# Fitting an antibody to a charged and oily patch of a pneumococcal transporter protein

This site poses a problem of mixed chemistry. Arginines and a lysine lie near acidic groups, hydrophobic side chains and exposed backbone, so a binder must pair charges while covering oily surface. The target is an ABC transporter ATP-binding protein from Streptococcus pneumoniae, possibly a single domain of it, and the binder is an antibody Fv. All structures and outcomes here are computed predictions, untested by experiment.

Target sequence: MATFIGRTNIIPANLEKRSDGAYIVFSDGYALRMPALDQVEEQAIHVSIRPEEFIKDESGDIEGTISDSVYLGLNTEYFIETGFASKIQVSEESTFEEELQKGNRIRLRINTQKLNIFSADGSQNLIKGVNHGM

Starting antibody: VH: QVQLVQSGAEVKKPGASVKVSCKASGYFDDDYIIGWFRQAPGQGLEWIGDIYPDDGDTNYNEIFKGKATMTADTSTNTAYMELSSLRSEDTAVYYCSRYNGVLPFDYWGQGTLVTVSS VL: DIQMTQRPDSLSASVGDRVTMSCKSSQSILNVNIQKNFLTWYQQKPGQPPKLLIYWADTRASGVPDRFSGSGSGTDFTFTISSLQPEDIATYYCQNFGYMGTTFGQGTKVEIK

Numbering runs sequentially along each chain. Antibody residues are marked heavy or light, and all others belong to the target. Each round mutates the parent sequence, meaning the best design so far, and is compared with it.

## The CDR2 and CDR3 loops and their neighbours

Round 1 changes heavy Tyr52 to Asp, heavy Asn59 to Tyr and light Leu30 to Glu. The old residues rest on Arg50, rest on Arg7 and graze Phe4, respectively. Is the effect on affinity positive, negative or null?

Prediction: Negative. Heavy Asp52 pairs with Arg50, but the other new residues find no steady partner. The antibody shifts and loses existing salt bridges to Arg7 and Arg50, which probably outweighs the gain.

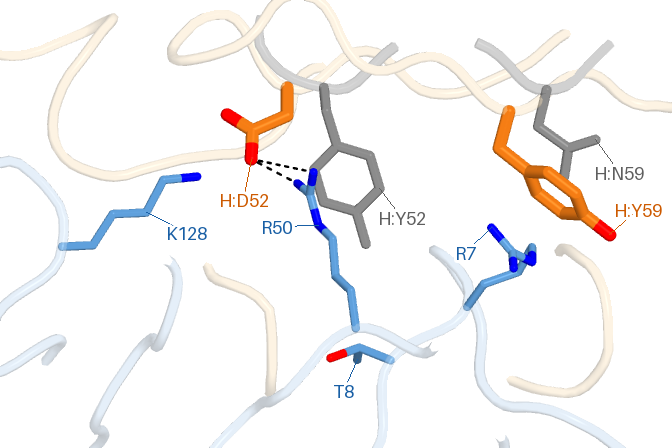
Heavy Asn59 to Tyr and Tyr52 to Asp near Arg7 and Arg50, with old side chains gray, new ones orange and target residues blue. In every panel, a dashed line is a polar contact in that particular model; the discussion ignores those that don't recur across predictions.

Round 2 changes light Tyr99 to Phe. The tyrosine touches Gln89 and makes a backbone hydrogen bond with Gly6. How does the bound state respond?

Prediction: It is essentially unaltered. Phenylalanine keeps these contacts and also meets Glu77, suggesting the hydroxyl is dispensable.

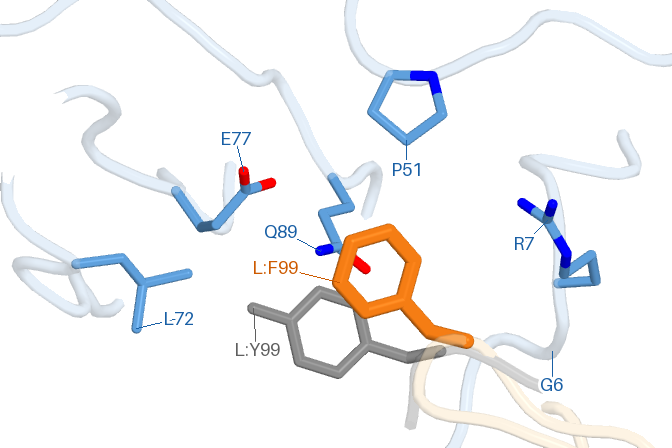
Light Tyr99 to Phe near Gly6, Glu77 and Gln89.

Round 3 changes heavy Gly101 to Glu in CDR3, where glycine just brushes Thr8 and Ile10. Would this give a better binder?

Prediction: No, an equivalent one. Glutamate lies against Thr8 and Phe118, hydrogen-bonds to Ser48 and Asn116, and pairs with Arg50. Heavy Asp54 loses its own bridge to Arg50, and the cost of burying a charge may also offset the gains.

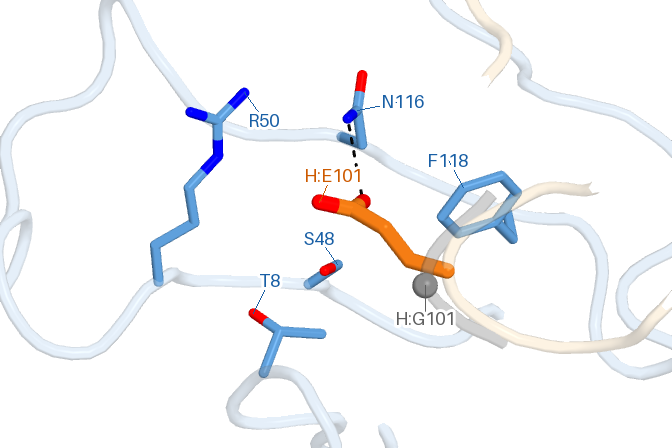
Heavy Gly101 to Glu among Thr8, Ser48, Arg50, Asn116 and Phe118.

Round 4 changes heavy Asn100 to Arg, heavy Leu103 to Arg and light Phe38 to Tyr. The asparagine touches Phe118 and bonds to the Gly122 backbone, the leucine rests on Gly122, and the phenylalanine covers Phe4, Gly6 and Ile10. What happens to affinity?

Prediction: It falls. The pose moves, heavy Arg100 keeps Phe118 without the hydrogen bond, heavy Arg103 loses touch, and light Tyr38 meets only Ile5. Long cations may fit this snug surface poorly, though no mutation is isolated.

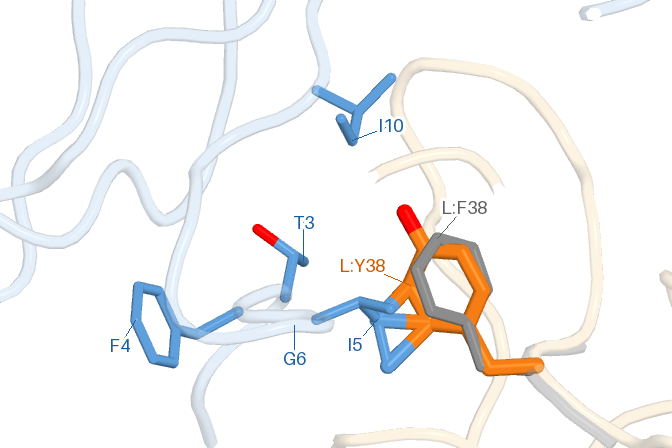
Light Phe38 to Tyr near Phe4, Ile5, Gly6 and Ile10.

Round 5 changes heavy Tyr52 to Glu, heavy Asp54 to Ser, light Ser28 to Asp and light Val32 to Leu. The old heavy residues engage Arg50, while the light ones graze Phe4 and touch Thr3, respectively. How is the bound state affected?

Prediction: It is destabilised. Heavy Glu52 pairs with Arg50 but sits near the target's own Glu52, and heavy Ser54 offers Arg50 only a hydrogen bond. The new light residues make little contact. Heavy Asp55 loses its bridges to Arg50 and Lys114, perhaps through crowding of negative charge.

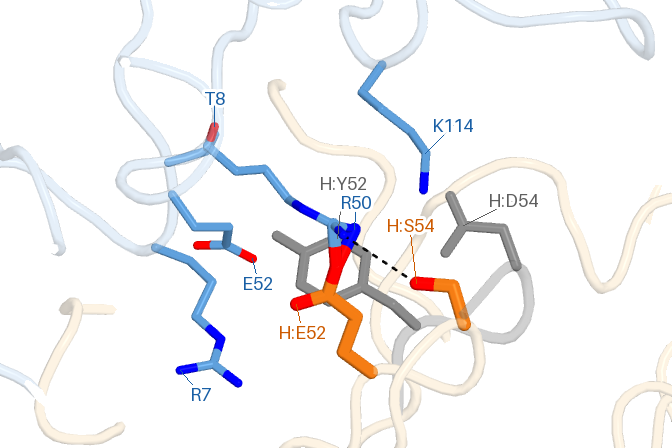
Heavy Tyr52 to Glu and Asp54 to Ser near target Arg50, Glu52 and Lys114.

## The Gly122 loop and the target's N-terminus

Round 6 changes heavy Leu103, which rests on Gly122, to Met. Is this a better binder to order?

Prediction: Yes, and it becomes the parent sequence. Methionine spans Gly122 and Ser123, and heavy Asp57 gains a bridge to Arg7. A flexible, uncharged chain probably follows this loop more closely.

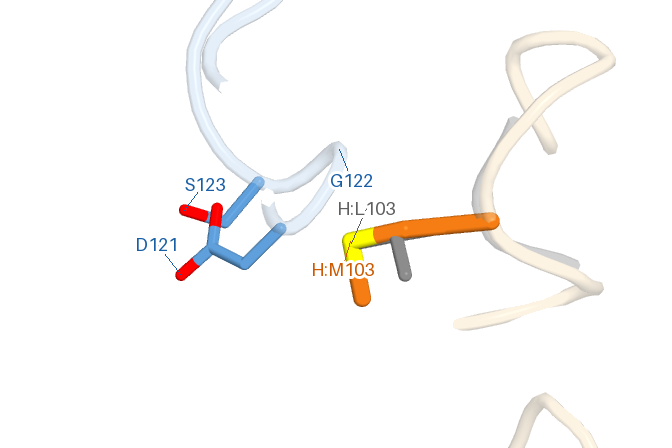
Heavy Leu103 to Met beside Asp121, Gly122 and Ser123.

Round 7 changes heavy Asp30 to Thr and, in light CDR3, Tyr99 to Phe, Met100 to Lys and Thr102 to Tyr. In the current parent, only light Tyr99 among them meets the target, skimming Gly6 and Arg7. Which way does affinity move?

Prediction: Upward, and all four mutations are carried forward. Light Phe99 settles on Thr3 and Phe4, light Lys100 grazes Ala2 and Phe4, and light Tyr102 brushes Arg7. Heavy Thr30 stays free, while heavy Asp31 gains bonds to Arg50 and Asn116. Light Phe99 was neutral alone earlier, so the benefit may depend on context.

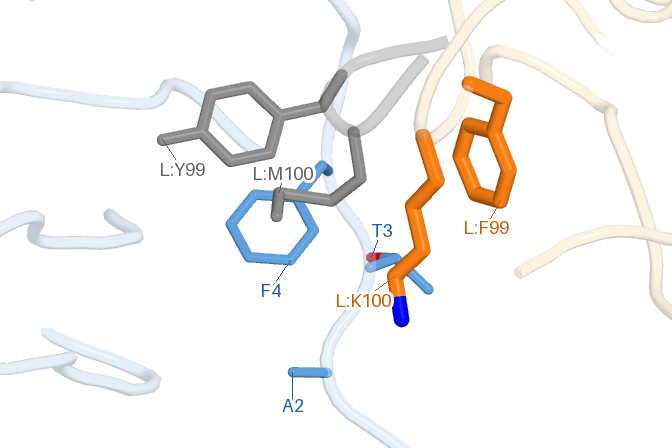
Light Tyr99 to Phe and Met100 to Lys near Ala2, Thr3 and Phe4, with the old binder overlaid on the new pose.

## Heavy CDR1 and CDR2

Round 8 changes heavy Asp29 to Pro, heavy Tyr32 to Thr, heavy Phe105 to Val and light Tyr102 to Arg. The aspartate hydrogen-bonds to Asn125, the tyrosines skim Asn125 and Arg7 respectively, and the phenylalanine has no steady contact. What becomes of the bound state?

Prediction: It is strongly destabilised. No new residue holds the target, the pose shifts, and heavy Asp31 loses its bonds to Arg50 and Asn116. Proline may distort CDR1, but the cause is not isolated.

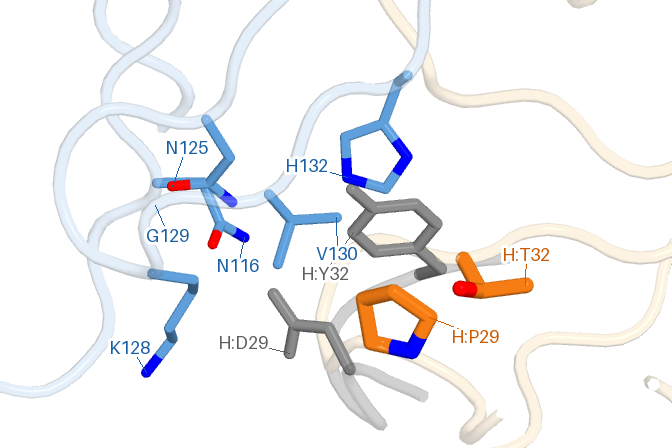
Heavy Asp29 to Pro and Tyr32 to Thr near Asn116, Asn125 and Lys128.

Round 9 changes heavy Asp50 to His, heavy Tyr52 to Lys, heavy Asp54 to Thr and light Tyr102 to Ser. The aspartates pair with Arg7 and Arg50 respectively, heavy Tyr52 lies against both, and light Tyr102 brushes Arg7. Would this bind better?

Prediction: No, far worse, and the antibody cannot be placed reliably. Removing acids while adding a lysine opposite arginines plausibly undoes the charge match.

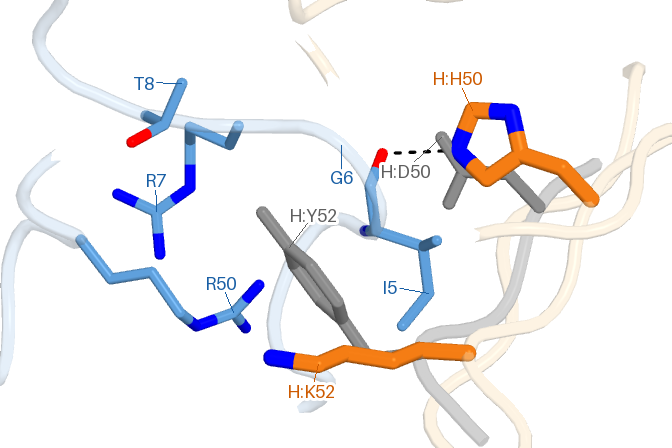
Heavy Tyr52 to Lys and Asp50 to His near Arg7 and Arg50.

## Light CDR1

Round 10 changes light Val32, now only grazing Ser86, to Ser. Is the effect on affinity positive, negative or null?

Prediction: Null. The serine hydrogen-bonds to Ser86, but this may simply replace a bond to water.

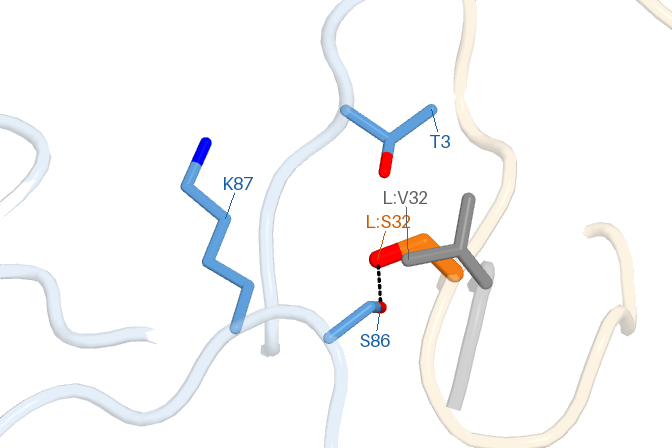
Light Val32 to Ser near Thr3, Ser86 and Lys87.

Round 11 changes light Asn33, which hydrogen-bonds to the backbone of Ser86 and Lys87, to Gly. How does the bound state fare?

Prediction: It is greatly destabilised. Glycine merely skims Ile10 and Pro12, and heavy Asp31 also loses its bonds to Arg50 and Asn116. This lone mutation suggests that the amide anchors the wider interface.

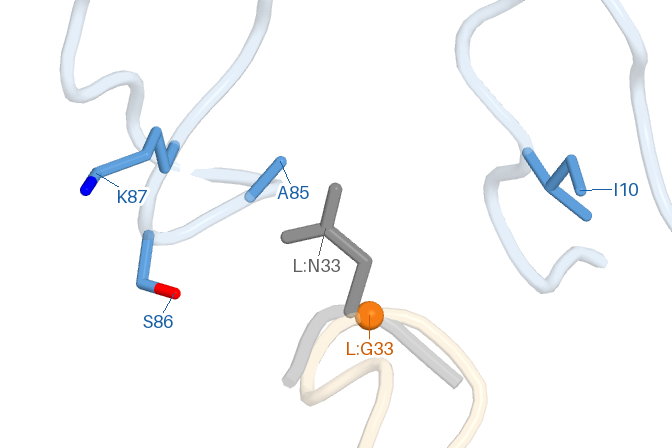
Light Asn33 to Gly near Ile10, Ser86 and Lys87.

## Around Arg7 and Arg50

Round 12 changes heavy Asp29 to Ser, heavy Asp50 to Thr, heavy Tyr52 to Asn and light Phe99 to Leu. The old residues engage, in order, Asn125, Arg7, both arginines, and Thr3 with Phe4. Would this be a better binder?

Prediction: No, a worse one. The pose shifts, heavy Ser29 and Thr50 lose contact, heavy Asn52 only grazes Arg50, and light Leu99 only grazes Phe4. Losing charge pairing and aromatic cover together is the likely cost.

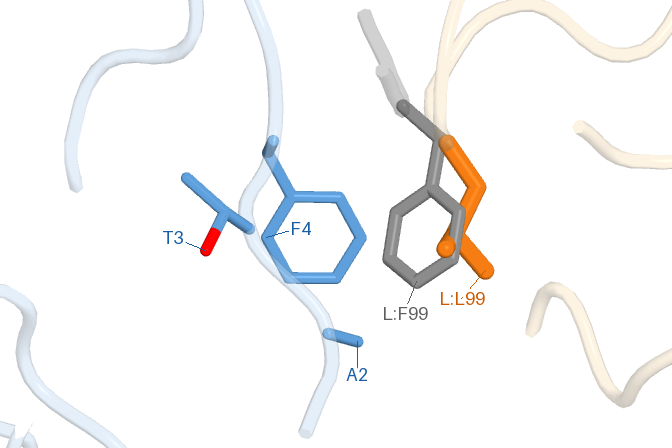
Light Phe99 to Leu near Ala2, Thr3 and Phe4.

Round 13 changes heavy Asp54 to Thr, heavy Gly101 to Glu and light Val32 to Ser. The aspartate pairs with Arg50, the glycine brushes Thr8 and Ile10, and the valine skims Ser86. What happens to affinity?

Prediction: It drops. Heavy Glu101 bonds to Ser48 and Asn116, light Ser32 bonds to Ser86, and heavy Thr54 has no partner. In the shifted pose heavy Asp57 gains Arg50, but heavy Asp31 loses it and the glutamate does not bridge to it, possibly leaving that charge poorly compensated.

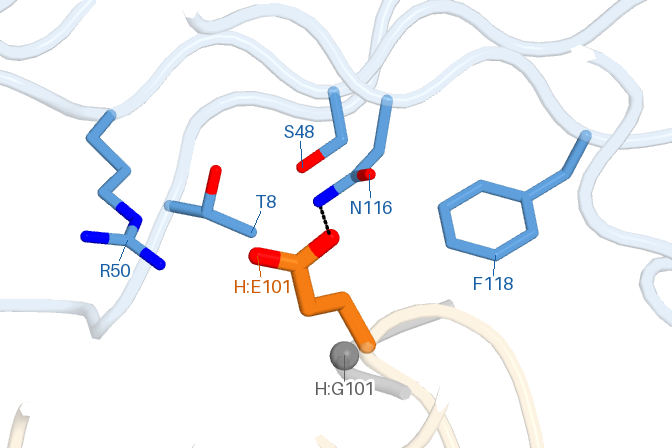
Heavy Gly101 to Glu near Ser48, Arg50, Asn116 and Phe118.

Round 14 changes heavy Asn59, which rests on Arg7, to Gly. It also repeats heavy Gly101 to Glu and light Val32 to Ser, both at sites of slight contact. How is the bound state affected?

Prediction: It is destabilised. The glutamate and serine form the same hydrogen bonds, again without a glutamate bridge to Arg50. The pose moves, and heavy Gly59, Ile33 and Asp50 all give up packing around Arg7, a plausible cause.

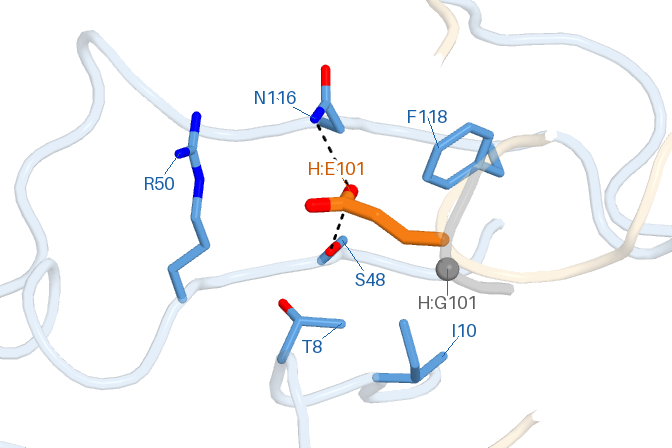
Heavy Gly101 to Glu near Thr8, Ser48, Asn116 and Phe118.

Round 15 changes heavy Tyr52 to Asp, heavy Asn59 to Gln, light Gly98 to Pro and light Phe99 to Leu. The old heavy residues both touch Arg7, and the tyrosine Arg50 too. The glycine bonds backbone to backbone with Gly6, and the phenylalanine covers Thr3 and Phe4. Would this bind better?

Prediction: No, worse. Heavy Gln59 keeps Arg7, and heavy Asp52 pairs with Arg50 as heavy Asp31 and Asp54 lose it in a shifted pose. Light Pro98 loses the backbone bond and light Leu99 makes only glancing contact, so the traded salt bridge probably cannot repay the losses.

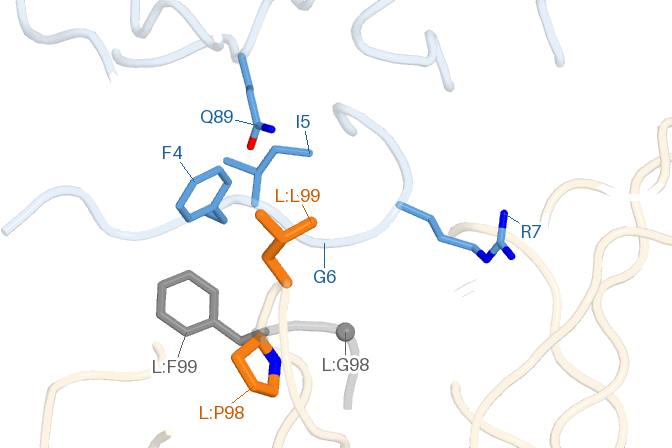
Light Phe99 to Leu and Gly98 to Pro near Phe4, Ile5 and Gly6, with the old binder overlaid on the new pose.

Round 16 changes heavy Asp54 to Thr, heavy Gly101 to Glu and heavy Phe105 to Glu. The aspartate pairs with Arg50, the glycine brushes Thr8 and Ile10, and the phenylalanine has no steady contact. Is the effect on affinity positive, negative or null?

Prediction: Positive, and these mutations are kept. In a shifted pose, heavy Glu101 bonds to Ser48 and Asn116 and also pairs with Arg50. Heavy Thr54 meets Val130, and heavy Asp29 bonds to the Gly129 backbone. This differs from round 13 only in having heavy Glu105 and retaining light Val32. Heavy Glu105 makes no steady contact, so any part it plays is presumably indirect.

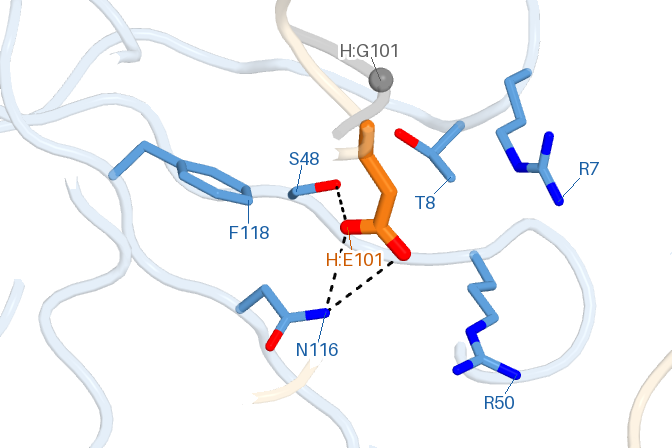
Heavy Gly101 to Glu among Thr8, Ser48, Arg50, Asn116 and Phe118.

## What the target asks of a binder

The best design combines rounds 6, 7 and 16. It is predicted to bind far better than the start, with a confidently modelled interface.

Final antibody: VH: QVQLVQSGAEVKKPGASVKVSCKASGYFDTDYIIGWFRQAPGQGLEWIGDIYPTDGDTNYNEIFKGKATMTADTSTNTAYMELSSLRSEDTAVYYCSRYNEVMPEDYWGQGTLVTVSS VL: DIQMTQRPDSLSASVGDRVTMSCKSSQSILNVNIQKNFLTWYQQKPGQPPKLLIYWADTRASGVPDRFSGSGSGTDFTFTISSLQPEDIATYYCQNFGFKGYTFGQGTKVEIK

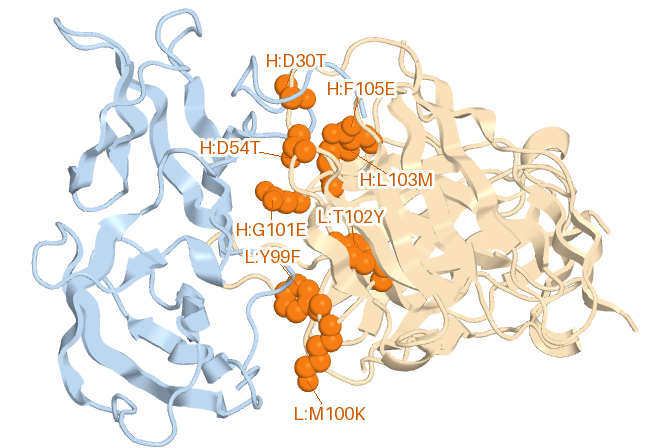
The final complex, with the target pale blue, the binder pale orange and side chains that differ from the start as orange spheres.

The predictions favor acids at heavy 31, 50, 55 and 57 facing Arg7, Arg50 and Lys114, with heavy Tyr52 lying against both arginines. Heavy Glu101 suits the Ser48 and Asn116 pocket, but accompanies a gain only where it also reaches Arg50.

They favor amides for exposed backbone, most clearly light Asn33 at Ser86 and Lys87, and probably heavy Asn100 at Gly122. Heavy Met103 suits the Gly122 loop, while heavy Val102 and light Ile34, Phe38 and Phe99 cover the oily surface formed by Ile10, Phe118 and Phe4.

Above all, the predictions argue against removing the side chain of light Asn33. Less certainly, because these mutations come in groups, they disfavor replacing heavy Tyr52 or Asp50, putting arginine in heavy CDR3, and placing proline where a loop bonds to the target.